Improving a helical minibinder against a Spirochaetota SCP2 domain

The starting design is an 86-residue minibinder that lays two helices against an SCP2 domain-containing protein from unclassified Spirochaetota.

Target: MQELSVEQCLETFRLKMHDPRVVKDYKGWSGKVMQYYFPDTGRYFHIRFQDGLPQPAVEGKPEKADVFYEMSSAVFRALSRKEISGLKAFAQGKVKVRAAMPDLLKLQKLDSL

Starting binder: MSKLERFARFLLRKVIRKMRKQGVPEEQPEQLRDMVKKSSNKTETIEFLLKLFSELNEEDGGEDSEEDLKFAKELYDEFISKKKSQ

Binder helix 2 runs along the target's Phe90 and the stretch from Gly93 to Ala99. Helix 3 covers a largely hydrophobic surface formed by the target's Leu87, Phe90, Ala91, Met101, Leu104 and Leu105, with the binder's Phe48 in the middle. Salt bridges join binder Glu27 to target Lys96 and binder Glu59 to target Lys88.

All structures, and every verdict on whether binding rises, falls or holds, come from computation rather than experiment. Each candidate adds mutations to the current lead, initially the starting design, and is compared with it. Residues numbered 87 and above belong to the target, and all lower numbers mentioned belong to the binder.

1. E44R/F48L/E55Y/L56A alters four contacts on helix 3: Glu44 with Pro102 and Leu105, Phe48 with the hydrophobic center, Glu55 with Leu87 and Lys88, and Leu56 with Ala91. Predicted binding is much weaker, and no reliable pose emerges. Shrinking two hydrophobic side chains and removing two acids from a lysine-rich site could each contribute.

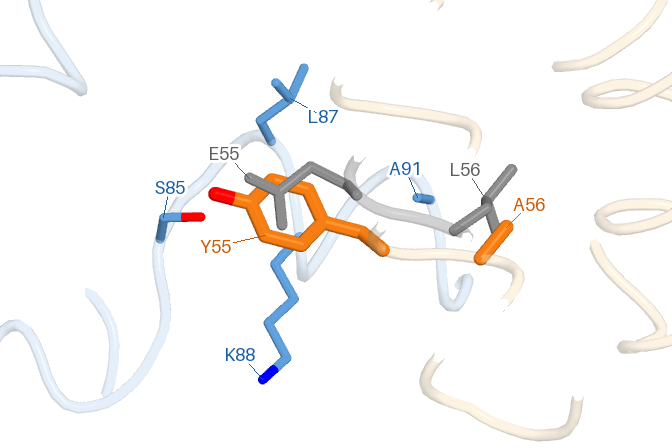
E55Y and L56A near the target's Leu87, Lys88 and Ala91, with old side chains gray, new ones orange and target residues blue. Only one of the repeated predictions is pictured each time, with dashes for its possible hydrogen bonds; some don't hold up in repeat predictions, and the text doesn't count them.

2. K42A/L52V changes Lys42, which has no steady target contact, and Leu52, which rests on Leu87, Phe90 and Ala91. Predicted binding is stronger, making this the current lead. Val52 keeps Phe90 and Ala91 but releases Leu87. The smaller side chain may let helix 3 seat better, although Ala42 could also help indirectly.

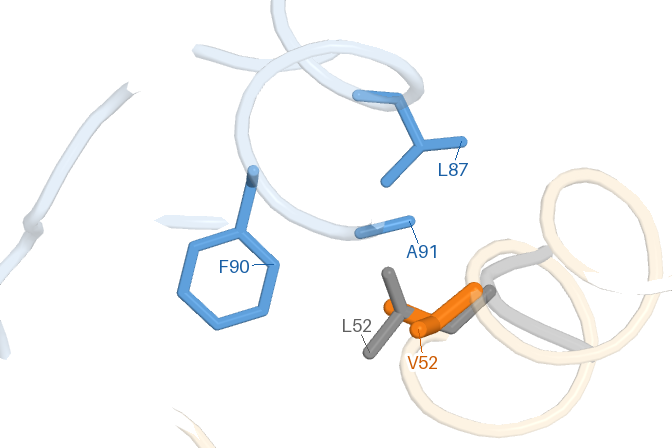
L52V beside the target's Leu87, Phe90 and Ala91.

3. E27V/E44K/K51A/L56N replaces Glu27, the partner of Lys96, and Lys51, which lies against Leu87 and hydrogen-bonds to Gln108. It also changes Glu44 by Pro102 and Leu56 by Ala91. The candidate has no dependable pose and far weaker predicted binding. Lost charge pairing and lost nonpolar packing are both plausible causes.

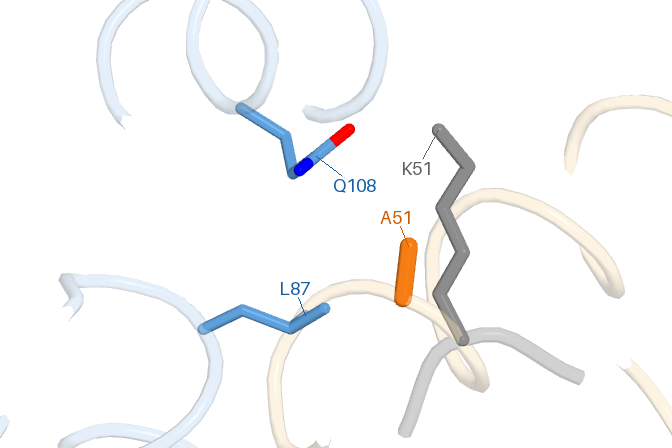
K51A near the target's Leu87 and Gln108, overlaid on the lead's pose.

4. E44D/K51L/E59A/S81A shortens the acid beside Pro102 and Leu105 and replaces Lys51 and Glu59, which hydrogen-bond to Gln108 and Gln92 respectively. Ser81 lies off the interface. Predicted binding is essentially unchanged, so the lead stays. Asp44 and Thr45 now reach Met101, and Leu51 still covers Leu87 and Gln108. Both hydrogen bonds disappear, suggesting they are dispensable or offset by the new packing.

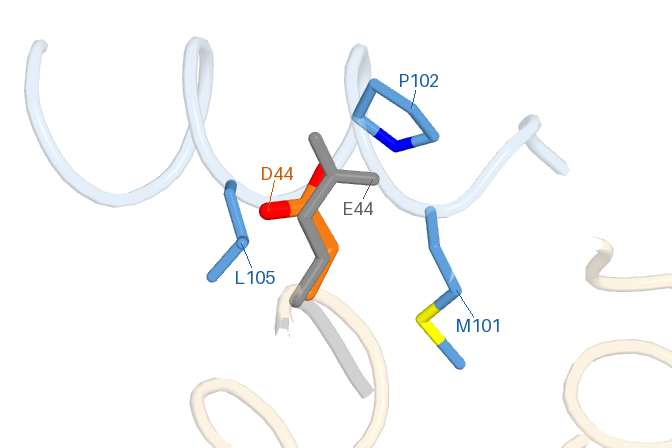
E44D beside the target's Met101, Pro102 and Leu105.

5. Q28T/I80V changes Gln28, which touches Phe90 and Gly93 and hydrogen-bonds to the backbone of Phe90 and Val95, along with the noncontacting Ile80. Predicted binding holds level, and the mutations are not kept. Thr28 retains only the packing on Phe90, while Gln31 picks up Lys96. Those backbone hydrogen bonds may matter less than their geometry suggests.

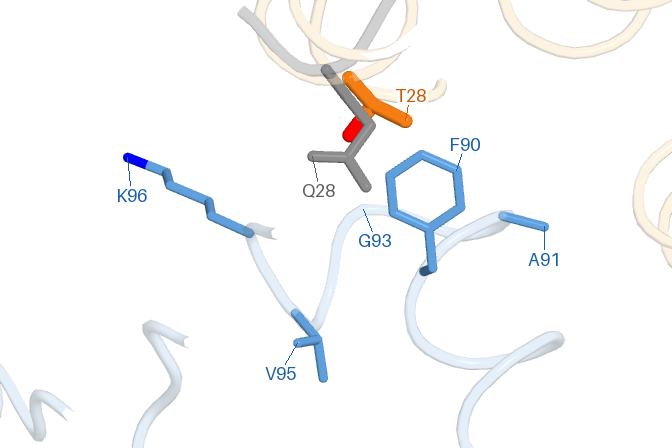
Q28T near the target's Phe90, Gly93, Val95 and Lys96.

6. V24T/E55Y mutates loop residue Val24, which leans on Gln92, and Glu55, which lies across Leu87 and Lys88. The result is weaker predicted binding. Thr24 adds a hydrogen bond to the Ala91 backbone, and Tyr55 trades Leu87 for Ala91, while Phe48 also loses Leu87. The new bond may not repay the altered packing or the loss of an acid beside Lys88.

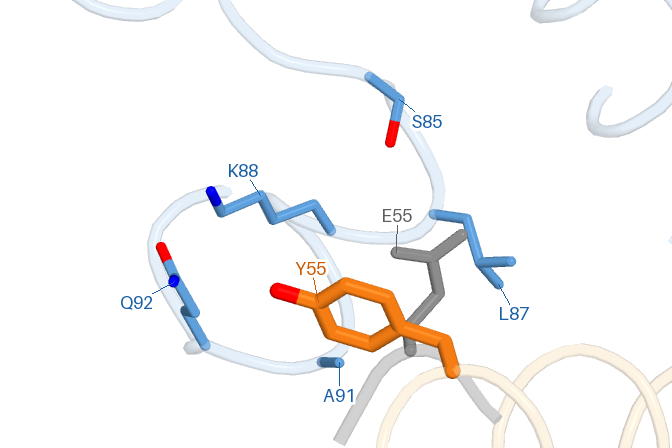
E55Y near the target's Leu87, Lys88, Ala91 and Gln92.

7. Q28T/T45A again replaces the glutamine that bonds to the target backbone, this time with a change at Thr45, which only grazes Met101. Predicted binding is about the same, and the lead stands. Thr28 touches Phe90 and Gly93 without the hydrogen bonds, and Ala45 remains marginal. Threonine has now been tolerated at position 28 in two settings.

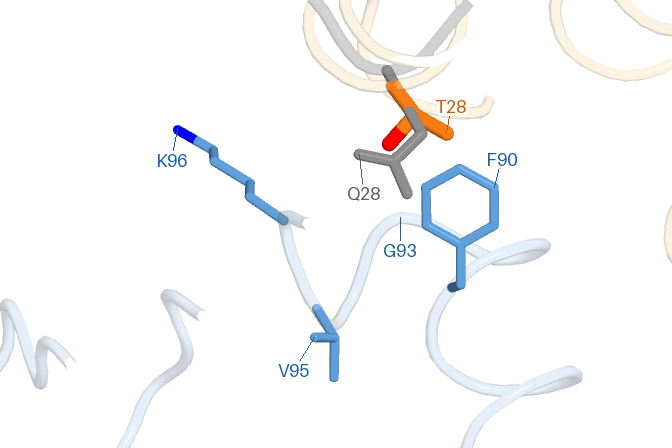
Q28T beside the target's Phe90, Gly93, Val95 and Lys96.

8. E27Q/Q28H/Q31Y/E55N changes the acids next to Lys96 and Lys88, the backbone-bonding Gln28, and Gln31, which brushes Val97 and Arg98. Predicted binding becomes much weaker. Gln27 loses the salt bridge, His28 bonds to Phe90 but not Val95, and Tyr31 makes only glancing contact. Asn55 keeps its neighbors but lacks the charge. Neutralizing two acids that face lysines is a likely cost, though it is not isolated here.

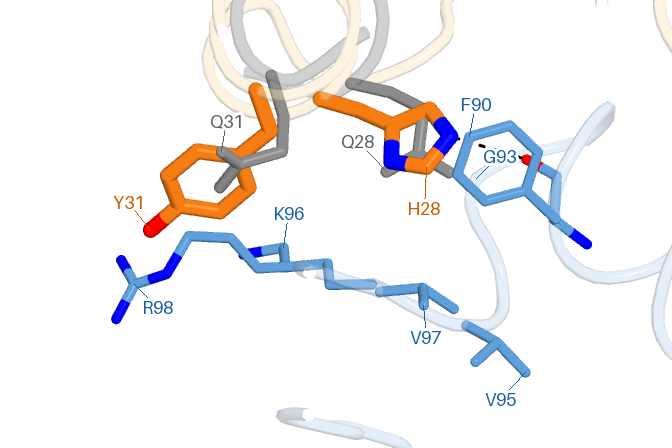
Q28H and Q31Y near the target's Phe90, Gly93 and Val95 to Arg98.

9. M19D/E44L replaces Met19 of helix 1, lightly touching Phe90 and Ala91, and Glu44, packed against Pro102 and Leu105. Far weaker binding is predicted. Leu44 keeps both contacts and Asp19 hardly reaches Ala91, while Gln28 loses its bond to Val95 and Met35 leaves Arg98. A charge near nonpolar surface at 19 may disturb helix 2, or position 44 may need its acid.

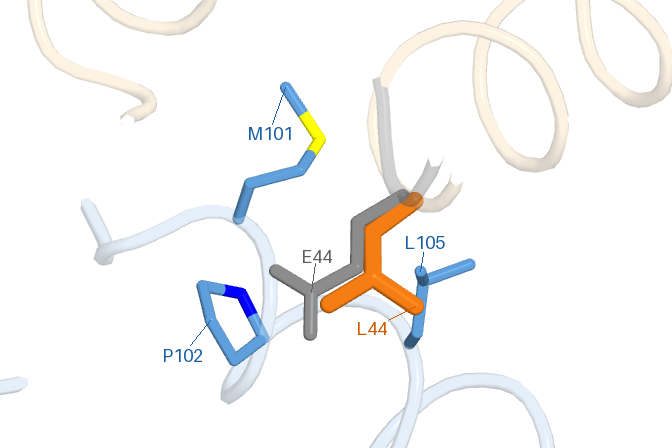
E44L beside the target's Met101, Pro102 and Leu105.

10. M35F/E55Y puts rings in place of Met35, which spans Phe90, Val97, Arg98, Ala99 and Leu104, and Glu55, next to Leu87 and Lys88. Predicted binding is much weaker. Phe35 gains Met101 but gives up Arg98 and Ala99, Tyr55 keeps only Lys88, and helix 3 sheds contacts with Pro102, Leu105 and Gln108. The rigid rings may prop the binder away where flexible chains fitted.

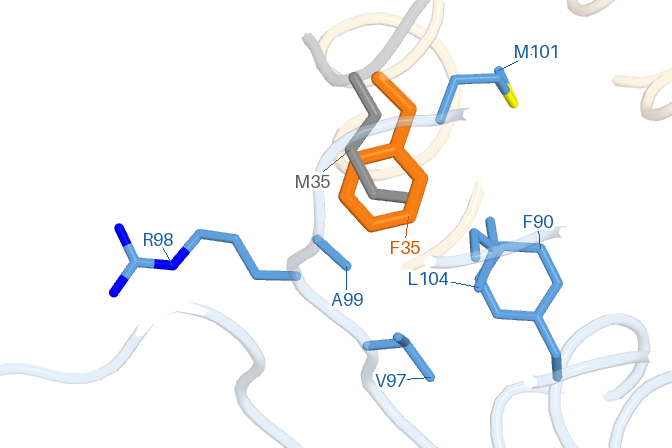
M35F among the target's Phe90, Val97, Arg98, Ala99, Met101 and Leu104.

11. K3P/F7L changes two helix 1 residues, neither in steady contact with the target. Predicted binding is stronger, and this becomes the current lead. The new residues also stay off the target, while Glu47 loses Leu105 and Phe48 loses Leu87. The contacts do not explain the gain, which might come from the binder's own fold.

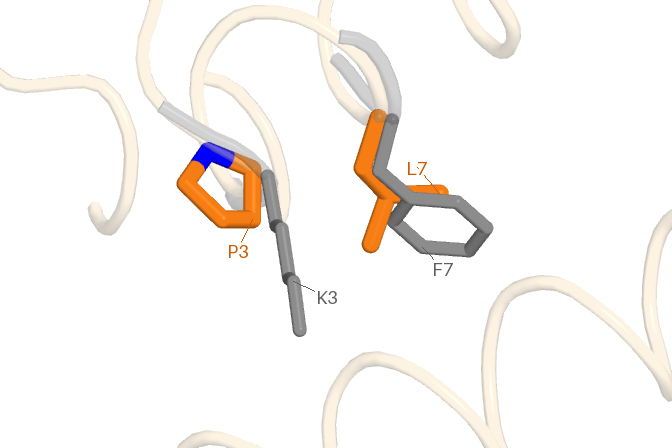
K3P and F7L, with no target residue close enough to draw.

12. V24D/E44Y replaces Val24, against Gln92, and Glu44, against Pro102 and Leu105. This pair makes predicted binding far weaker. Tyr44 adds Met101, but Asp24 has no steady contact, and nearby Gln28 loses Gly93 and its bond to Phe90. The loop may need a nonpolar residue, and extra bulk at 44 may be a poor trade for the acid.

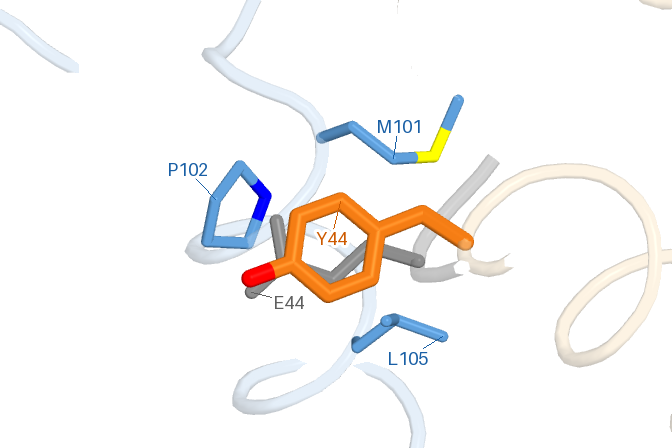
E44Y beside the target's Met101, Pro102 and Leu105.

13. M19R/F48L/V52L/E55F changes Met19 by Ala91, Val52 by Phe90 and Ala91, and Glu55 by Leu87 and Lys88. It also replaces Phe48, which covers Phe90, Met101, Leu104 and Leu105. Predicted binding is much weaker, with no trustworthy pose. Both candidates carrying F48L have ended this way, consistent with a need for the ring, although both also mutate Glu55.

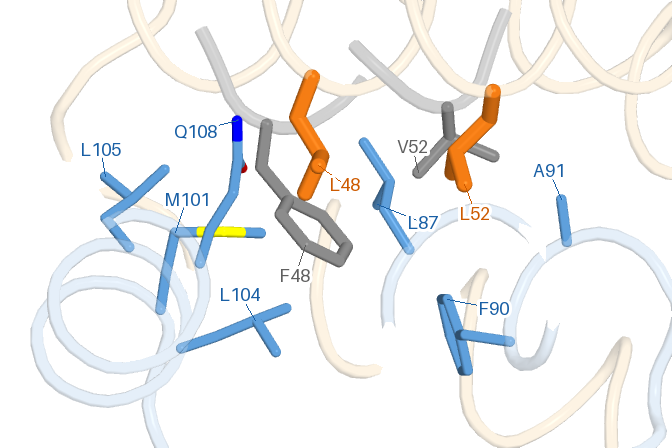
F48L and V52L near the target's Leu87, Phe90, Ala91, Met101, Leu104 and Leu105.

14. L32F/M35G/V36L/E55F reworks helix 2, where Leu32 touches Phe90, Met35 reaches from Phe90 to Arg98 and Leu104, and Val36 skims Met101. Glu55, beside Leu87 and Lys88, changes too. Much weaker predicted binding follows. Phe32 extends to Met101 and Leu104, but Gly35 hardly touches the target, Leu36 makes no steady contact, and Phe55 loses Leu87. Glycine probably leaves a gap and loosens the helix.

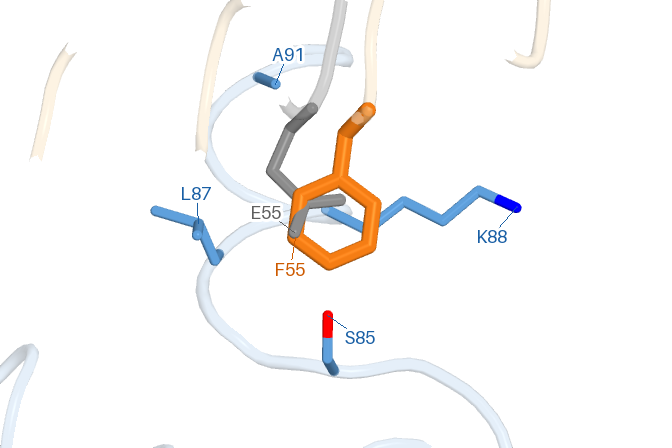
E55F near the target's Leu87, Lys88 and Ala91.

15. V52L/E55R restores leucine at the position facing Phe90 and Ala91 and reverses the charge beside Leu87 and Lys88. Predicted binding is weaker. Leu52 and Phe48 regain Leu87, but Lys51 loses it, and Arg55 no longer touches Lys88. Repulsion from that lysine is plausible, and the reversion may also undo the gain of candidate 2.

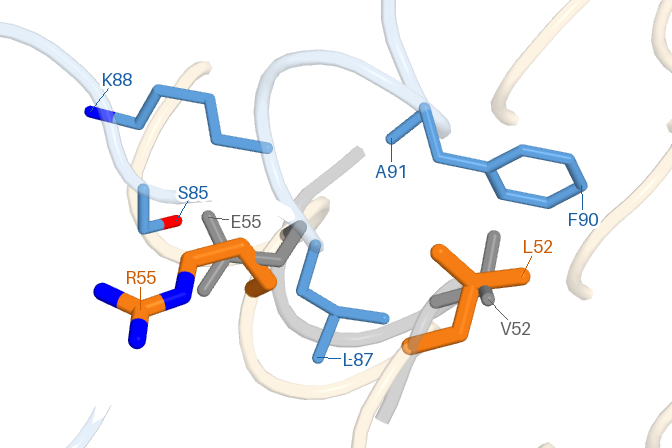
V52L and E55R near the target's Leu87, Lys88, Phe90 and Ala91.

16. V36W/V52L/L56R/E59R enlarges Val36 near Met101 and Val52 on Phe90 and Ala91. Arginines replace Leu56, on Ala91, and Glu59, bonded to Gln92. No convincing pose is found, and predicted binding is far weaker. Crowding and added positive charge near Lys88 could both be responsible.

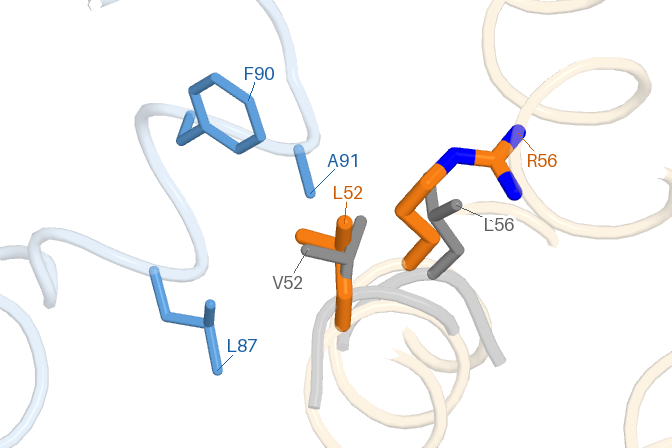
V52L and L56R near the target's Leu87, Phe90 and Ala91.

17. Q31L/E44D/K51L/E78K changes Gln31, barely reaching Val97 and Arg98, Glu44 on Pro102 and Leu105, Lys51 on Leu87 and Gln108, and the noncontacting Glu78. Stronger binding is predicted, so this candidate takes the lead. Leu31 packs along Lys96 and Arg98, probably using their nonpolar stems. Asp44 and Thr45 gain Met101, Glu47 regains Leu105, and Leu51 keeps its packing without the hydrogen bond. Since E44D/K51L appeared in the neutral candidate 4, Leu31 is a tempting explanation, but nothing isolates it.

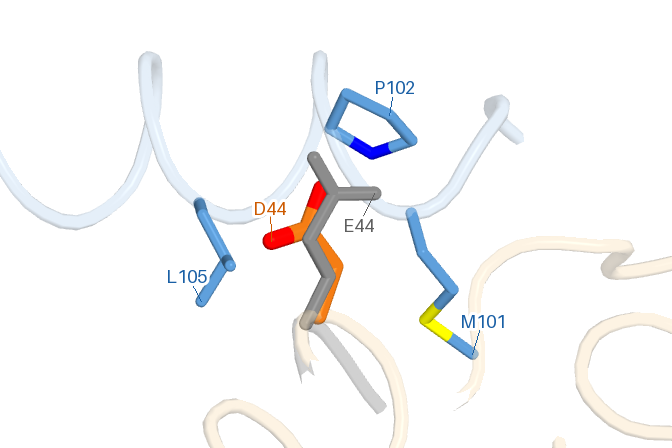
E44D against the target's Met101, Pro102 and Leu105.

Candidate 17 is the best design overall. It carries K3P/F7L/Q31L/K42A/E44D/K51L/L52V/E78K, with a confidently modelled interface and much stronger predicted binding than the start.

Final binder: MSPLERLARFLLRKVIRKMRKQGVPEEQPELLRDMVKKSSNATDTIEFLLLVFSELNEEDGGEDSEEDLKFAKELYDKFISKKKSQ

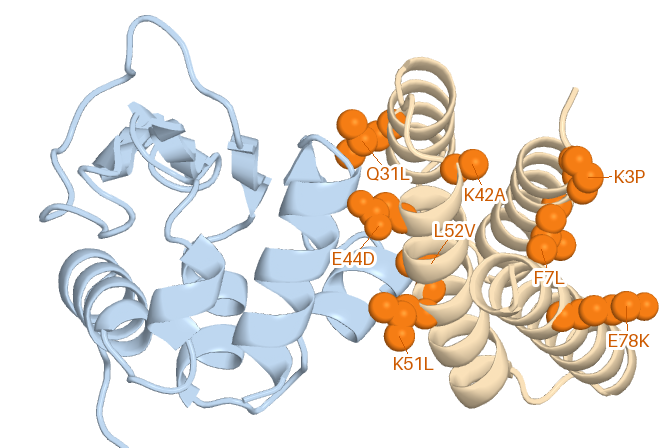
The final complex, with the target pale blue, the binder pale orange and side chains that differ from the start as orange spheres.

For this target, the predictions favor a closely fitted hydrophobic center: aromatic Phe48, flexible Met35 and Leu32 around the target's Phe90, with compact Val52 and nonpolar Leu56 alongside. Leucine suits positions 31 and 51, where it can lie along long target side chains. At the edges, the favored designs keep Glu27 near Lys96, Glu55 near Lys88 and an acid at 44, preferably perhaps the shorter aspartate. The hydrogen bonds from positions 28, 51 and 59 appear negotiable.

The predictions argue against shrinking Phe48, putting a ring or glycine at 35, placing charges at 19 or 24, replacing Glu55 or Leu56, and using basic or bulky residues at 44. Because every candidate combined mutations, these are recurring patterns and suspicions rather than verdicts on single residues.